Scientist: The target is the bacterial hydrogenase maturation factor HypA: MEIPTPGRPFNQSVIEAVMHELPVMESVLKIVLGHAERNRVRKIVAIHLKVGELSDLIEDWMQRYFDYVSKGTLAEGAVLKIQKIPVRFRCSGCSSEFTADVRKEAEIRCPECGADRPTLISGREYFIENMEVI

The starting minibinder is: QRRLRLTPRTPLDLEAIRAHAARLERIRQALRARGYSEAVFQRIKERLEEPFIQPYLDSSEVEITEVEPDQ

Structure prediction before any mutation:
């Protein structure tokens, strides 16, 4: 258990979690605005992101962060179009591919042959795929 | 108004962006612990931001295509 030091509010862990994603969205904004300016774009209307399911990011919260940082810019009002990428595994024993909910299952086993220790093949993605502009 | 899609030929990797944001937050916390203002942090952030962002702009080649709007 950790006691907050002077200068840190009682619920600092909640505030830190929320504030952690604001700087990420600021960097996303700067990158998309830079590309928009180089291509003489008048407005950014959508930003397409691929986000793996292993990420704890919540789409509505990401949109709120982006709306906050983008006010007054060419990207104000742009919609984040987030494609969630499912967690997928490949069996080390029989090579079948399957999904699993790693947050609810204590052990991941192949549903075909029961082998353990599968290889993770998707679900960690986090990148900007493209943007729509006018 | 014509709608275009700008697609980087190499997808922009947000993992480096997350690491940069975490570094900035650690700097912010260290400055707050020493009694520095948010304004000091913002000046440091600005000095660190351009060298971090510029490679994403310089290294990305963008493909431009048209999007067919519904309206």
């Amino acid at each position: 258990m950790e006691i907050p030091t002077p200068g840190r509010p009682f619920n600092q862990s909640v505030i830190e979690a929320v504030m952690h994603e604001l700087p990420v969205m600021e960097s996303v904004l700067k990158i998309v605005l830079g590309h928009a300016e180089r291509n003489r774009v008048r407005k950014i209307v959508a930003i397409h992101l691929k986000v793996g399911e292993l990420s704890d990011l919540i789409e509505d919260w990401m949109q709120r962060y982006f709306d906050y940082v983008s006010k007054g810019t060419l990207a104000e009002g742009a919609v984040l179009k987030i494609q969630k990428i499912p967690v997928r595994f490949r069996c080390s024993g029989c090579s079948s591919e399957f999904t699993a909910d790693v947050r609810k299952e204590a052990e991941i086993r192949c549903p075909e042959c029961g082998a353990d220790r599968p290889t993770l093949i998707s679900g960690r993605e986090y990148f900007i795929e493209n943007m729509e502009v006018i | 108004q014509r709608r275009l899609r700008l697609t980087p030929r190499t997808p922009l990797d947000l993992e480096a962006i997350r690491a940069h944001a975490a570094r900035l937050e650690r700097i912010r916390q260290a400055l707050r612990a020493r009694g520095y203002s948010e304004a000091v942090f913002q000046r440091i952030k600005e000095r660190l931001e351009e060298p971090f962002i510029q490679p994403y702009l310089d290294s990305s080649e963008v493909e431009i295509t048209e999007v067919e709007p519904d309206q």

Colleague: All structures and outcomes here are computed predictions, not measurements.

Scientist: Is binding lost with R5E/L57E in the binder?

Colleague: Yes, predicted binding declines sharply, and no reliable pose emerges. Binder Arg5 forms a salt bridge with target Glu132, while Leu57 rests on target Ile31 and Gly34. Glutamates plausibly bring repulsion to the first site and bury charge at the second.

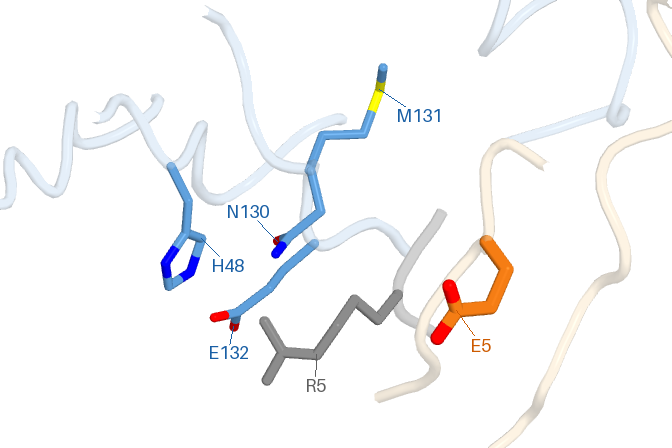
R5E on the earlier pose (old side chain gray, new orange), with target Asn130 and Glu132 (blue). Throughout, dashed lines are the polar contacts of just the one model drawn; the text follows the consensus of the predictions, so the two can differ.

Scientist: Does I53L/L57M improve binding, or is it a liability?

Colleague: It improves predicted binding and becomes the best design so far. Binder residue 53 moves from target Ser27 and Ile31 to Lys30, while Met57 keeps leucine's contacts. These contacts don't explain the gain.

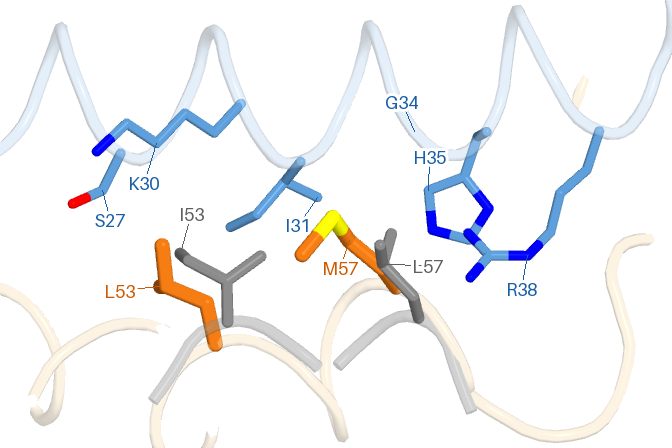
I53L/L57M with target Ser27, Lys30, Ile31 and Gly34.

Scientist: I'm curious whether R5W/P8H holds the target more firmly than that design.

Colleague: No, about as firmly in the prediction, so it isn't kept. Binder Trp5 gives up the salt bridge but lies against target Glu129 and Asn130, perhaps compensating. Binder His8 finds no stable partner, and the pose shifts.

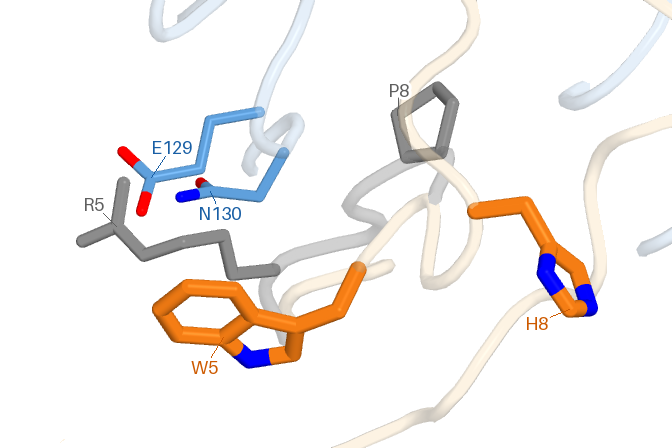
R5W/P8H with target Glu129 and Asn130.

Scientist: Where does Q1Y/V62Y stand against the best design so far?

Colleague: Behind it in predicted binding. Binder Tyr1 reaches target Ile134 and Tyr62 hydrogen-bonds to target His35. However, the pose shifts and binder Leu4 loses its backbone bond to target Val133, which may outweigh both additions.

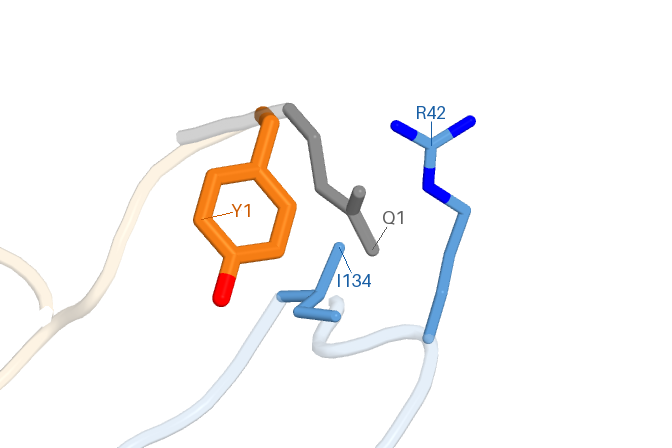
Q1Y with target Arg42 and Ile134.

Scientist: Is binding lost with L14V/I17L?

Colleague: No, it's predicted to be preserved, though neither substitution is kept. In the binder's first helix, the smaller Val14 retains only target Tyr126, and Leu17 only target Ser27. A new backbone bond from binder Arg9 to target Glu129 may offset that.

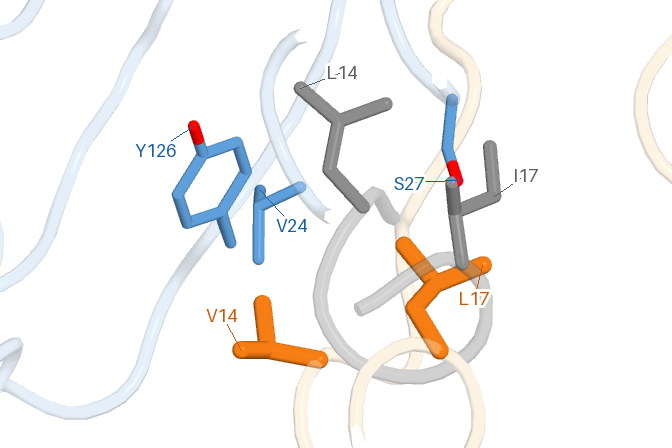
L14V/I17L with target Val24, Ser27 and Tyr126.

Scientist: Does L6Y/L14F help binding, or is it a liability?

Colleague: It's a large predicted liability. Binder Tyr6 adds target His35, but Phe14 loses target Val28, Phe127, Ile128 and the backbone bond to Tyr126. Binder Leu12 also loses its bond to target Ile128, suggesting the rings disturb the fit along the target's strand.

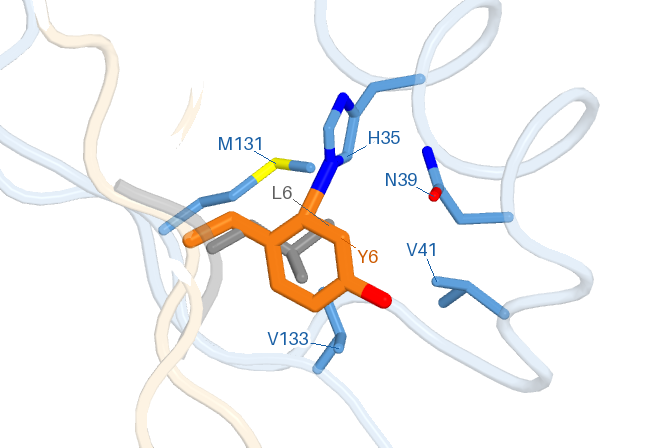
L6Y with target His35, Asn39, Met131 and Val133.

Scientist: Does L12W/R18N leave the target bound more firmly?

Colleague: No, modelled binding is about as firm, so the design stays unchanged. Binder Trp12 spreads from its loop onto target Ile31, His35 and Met131, while Asn18 forfeits the salt bridge to target Glu21. The effects may cancel.

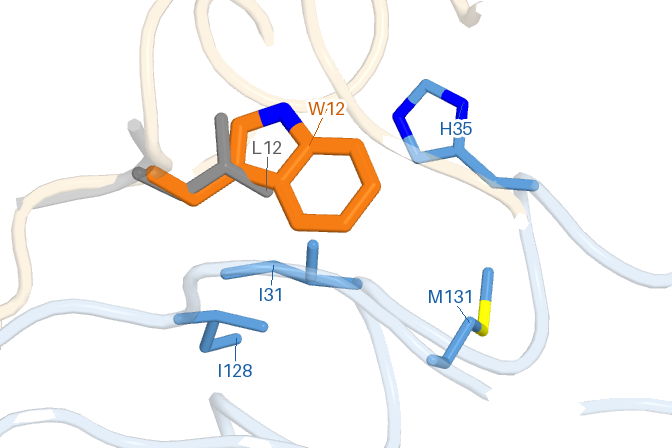
L12W with target Ile31, His35, Ile128 and Met131.

Scientist: Where does the R5N/L6Q mutant stand?

Colleague: Far behind the best design so far, with no dependable predicted pose. The binder's first strand gives up both the charge that pairs with target Glu132 and the leucine against target Met131 and Val133. Polar glutamine probably suits those greasy neighbours poorly.

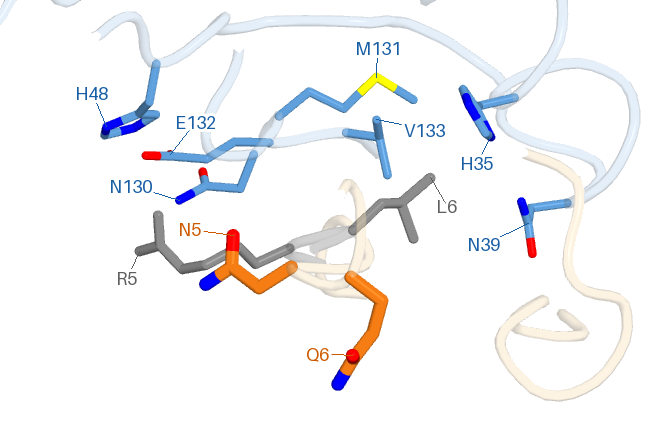
R5N/L6Q on the earlier pose, with target Met131, Glu132 and Val133.

Scientist: Is binding lost with P8F/M57L?

Colleague: No, predicted binding increases, and both substitutions carry forward. Where binder Pro8 only grazes the target, Phe8 nestles against target Ile31, His35 and Ile128 and makes a backbone bond to Glu129. Phenylalanine offers an aromatic ring and the backbone NH that proline lacks, a plausible reason, although the restored binder Leu57 may contribute.

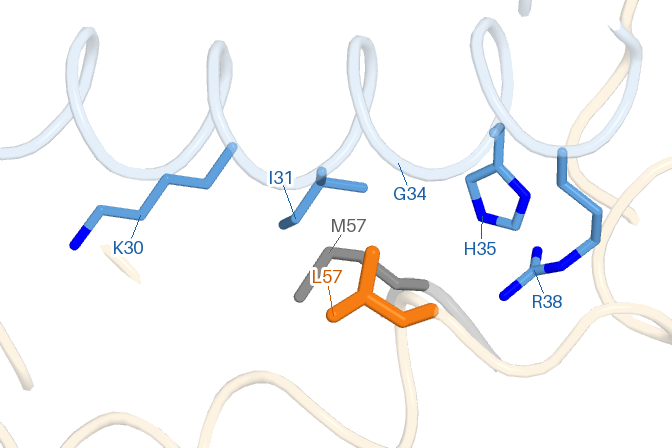
M57L with target Ile31, Gly34 and Arg38.

Scientist: Does R23Y/L53I improve binding or hinder it?

Colleague: It improves computed binding, giving a new best design so far. The restored binder Ile53 touches target Ser27 and Lys30 instead of Lys30 and Ile31. Binder residue 23, in the first helix, has no lasting target contact before or after, so the cause is unclear.

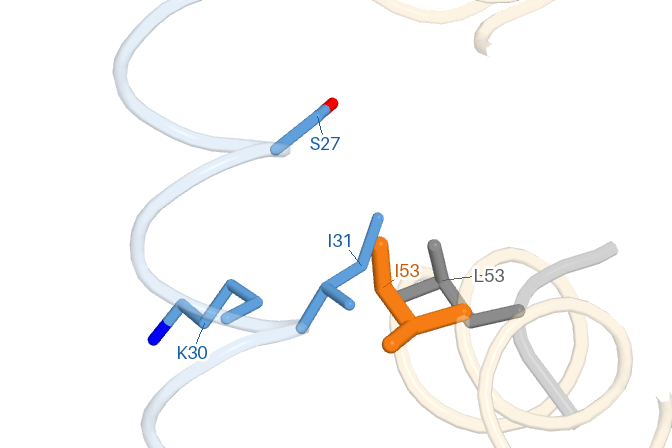
L53I with target Ser27, Lys30 and Ile31.

Scientist: I wonder whether L4R/P11R grips the target more firmly than that.

Colleague: No, the expected grip is similar, and it isn't adopted. Binder Arg4 keeps the backbone bond to target Val133, which needs no particular side chain, and Arg11 leans on target Phe127 without evident benefit.

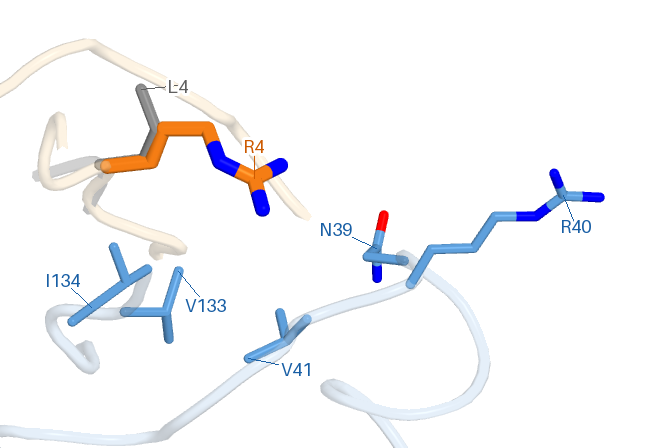
L4R with target Val133 and Ile134.

Scientist: How does R2K/R18E compare with the best design so far?

Colleague: Level in predicted binding, so it's set aside. Binder residue 2 hardly reaches the target either way. Binder Glu18 hydrogen-bonds to target His20 but loses the bridge to Glu21, suggesting that charge pair is dispensable.

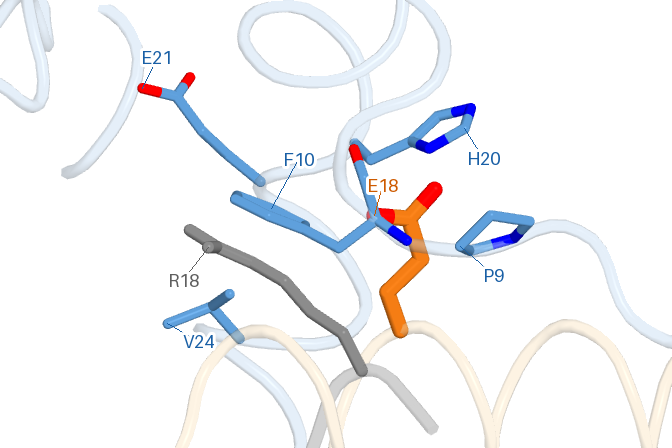
R18E with target His20 and Glu21.

Scientist: Is binding lost with L6I/F8W?

Colleague: Yes, modelled binding declines. Binder Ile6 keeps its backbone bond to target Met131, while Trp8 adds target Ile31 and Val32 but loses the backbone bond to Glu129. The larger ring or the beta-branched isoleucine may strain the strand pairing.

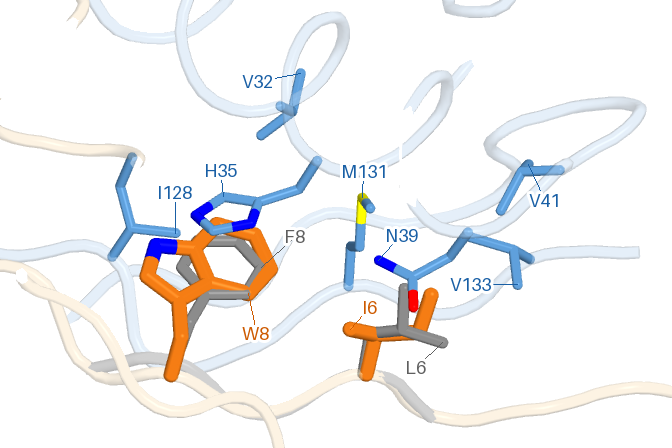
L6I/F8W with target Val32, His35, Ile128 and Met131.

Scientist: Is I53W/I64N an improvement or a liability?

Colleague: A severe liability, by prediction. Binder Trp53 still meets target Ser27 and Lys30, and binder residue 64 still only brushes target Asn39, so the contacts don't account for it. Tryptophan might crowd the helices, or asparagine might destabilize the binder's second strand.

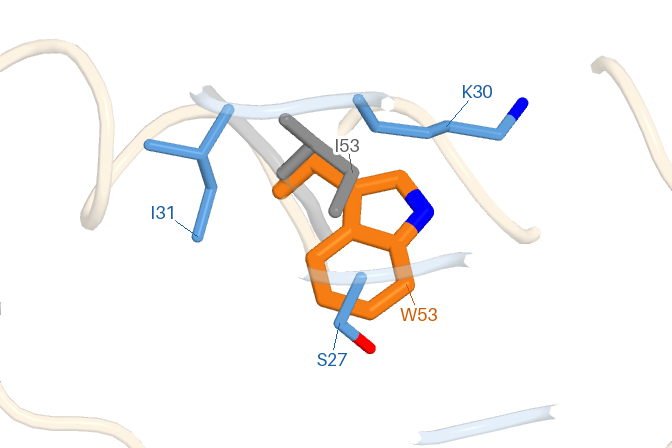
I53W with target Ser27, Lys30 and Ile31.

Scientist: Does L4M/L57S leave the target held more firmly?

Colleague: No, far less firmly in the prediction. Both binder positions keep their backbone bonds, but Ser57 loses leucine's packing against target Ile31, Gly34, His35 and Arg38. Serine is probably too small and polar to cover that helix face.

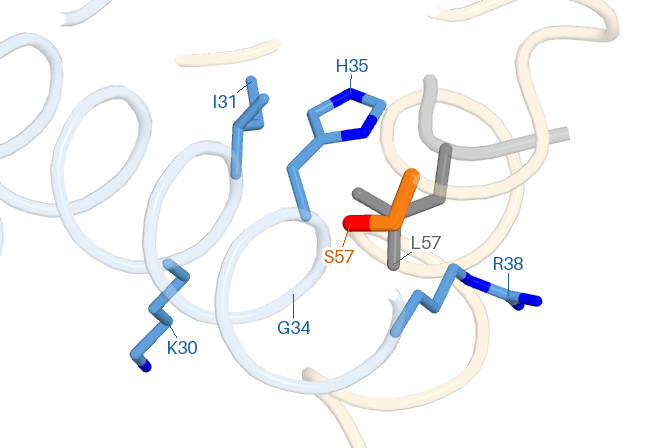
L57S with target Ile31, Gly34, His35 and Arg38.

Scientist: Where does L4T/R18K stand?

Colleague: Level with the best design so far in computed binding, and it isn't retained. Binder Thr4 preserves the backbone bond to target Val133. Binder Lys18 merely skims target His20 and lacks the Glu21 bridge, again suggesting tolerant positions.

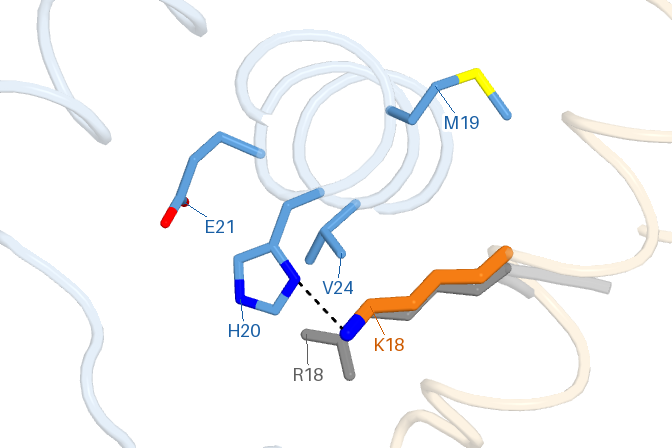
R18K with target His20 and Glu21.

Scientist: Is binding lost with R5N/Y56V?

Colleague: Yes, it's predicted to weaken. Binder Asn5 still hydrogen-bonds to target Asn130 but cannot form the salt bridge with Glu132. Binder Val56 still touches target Ile31, with a smaller side chain. Either change could be responsible.

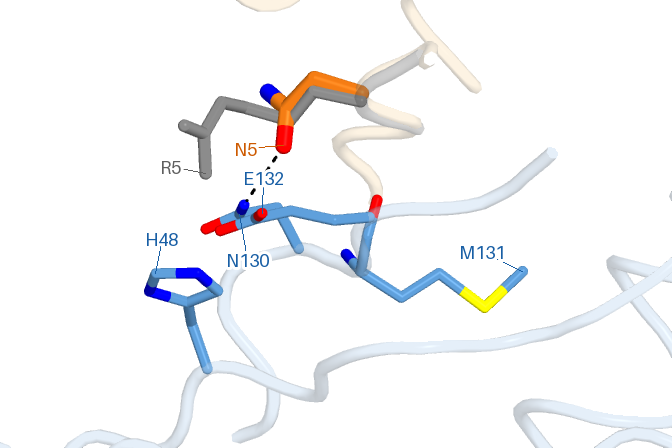
R5N with target Asn130 and Glu132.

Scientist: Does R18Q/L57S improve binding, or is it a liability?

Colleague: It's a major predicted liability. Binder Gln18 keeps its contacts with target His20 but not Glu21, while Ser57 again loses its packing on the target helix. Since position 18 tolerates other replacements and both serine mutants fare badly, L57S is the likelier cause.

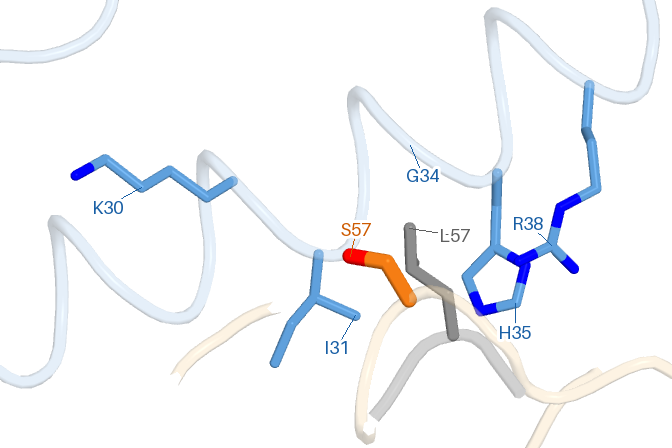
L57S beside target Ile31, Gly34, His35 and Arg38.

Scientist: Which design is best overall?

Colleague: The one carrying P8F/R23Y, with positions 53 and 57 back at their starting residues. It is predicted to bind far better than the start: QRRLRLTFRTPLDLEAIRAHAAYLERIRQALRARGYSEAVFQRIKERLEEPFIQPYLDSSEVEITEVEPDQ

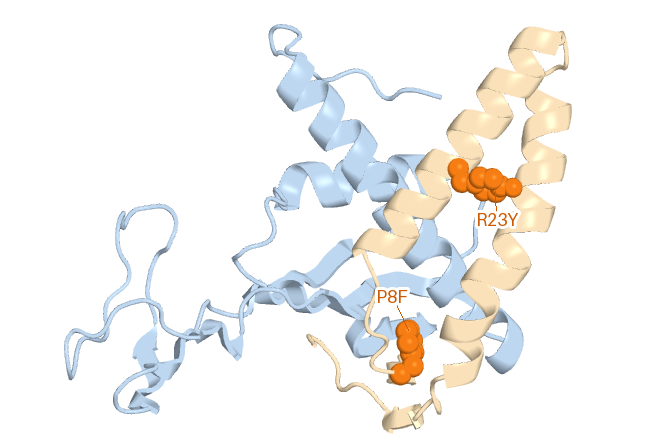
The final complex, with the target pale blue, the binder pale orange and P8F/R23Y as orange spheres.

Scientist: What does this target want from a binder?

Colleague: The predictions favor backbone pairing along target Tyr126 to Val133, with hydrophobic side chains covering the neighbouring helix. On the binder, that means Leu6 against target Met131, Phe8 between target His35 and Ile128, isoleucine or leucine at 53, and leucine or methionine at 57 over target Ile31 and Gly34. Binder Arg5 complements target Glu132, though tryptophan is tolerated there. Binder positions 4 and 18 accept varied side chains, and Tyr23 has no clear interface role.

The predictions disfavor binders with serine or glutamate at 57, glutamate or asparagine at 5, tyrosine, glutamine or isoleucine at 6, or tryptophan at 8 or 53. Because the substitutions come in pairs, each single-position preference remains an inference.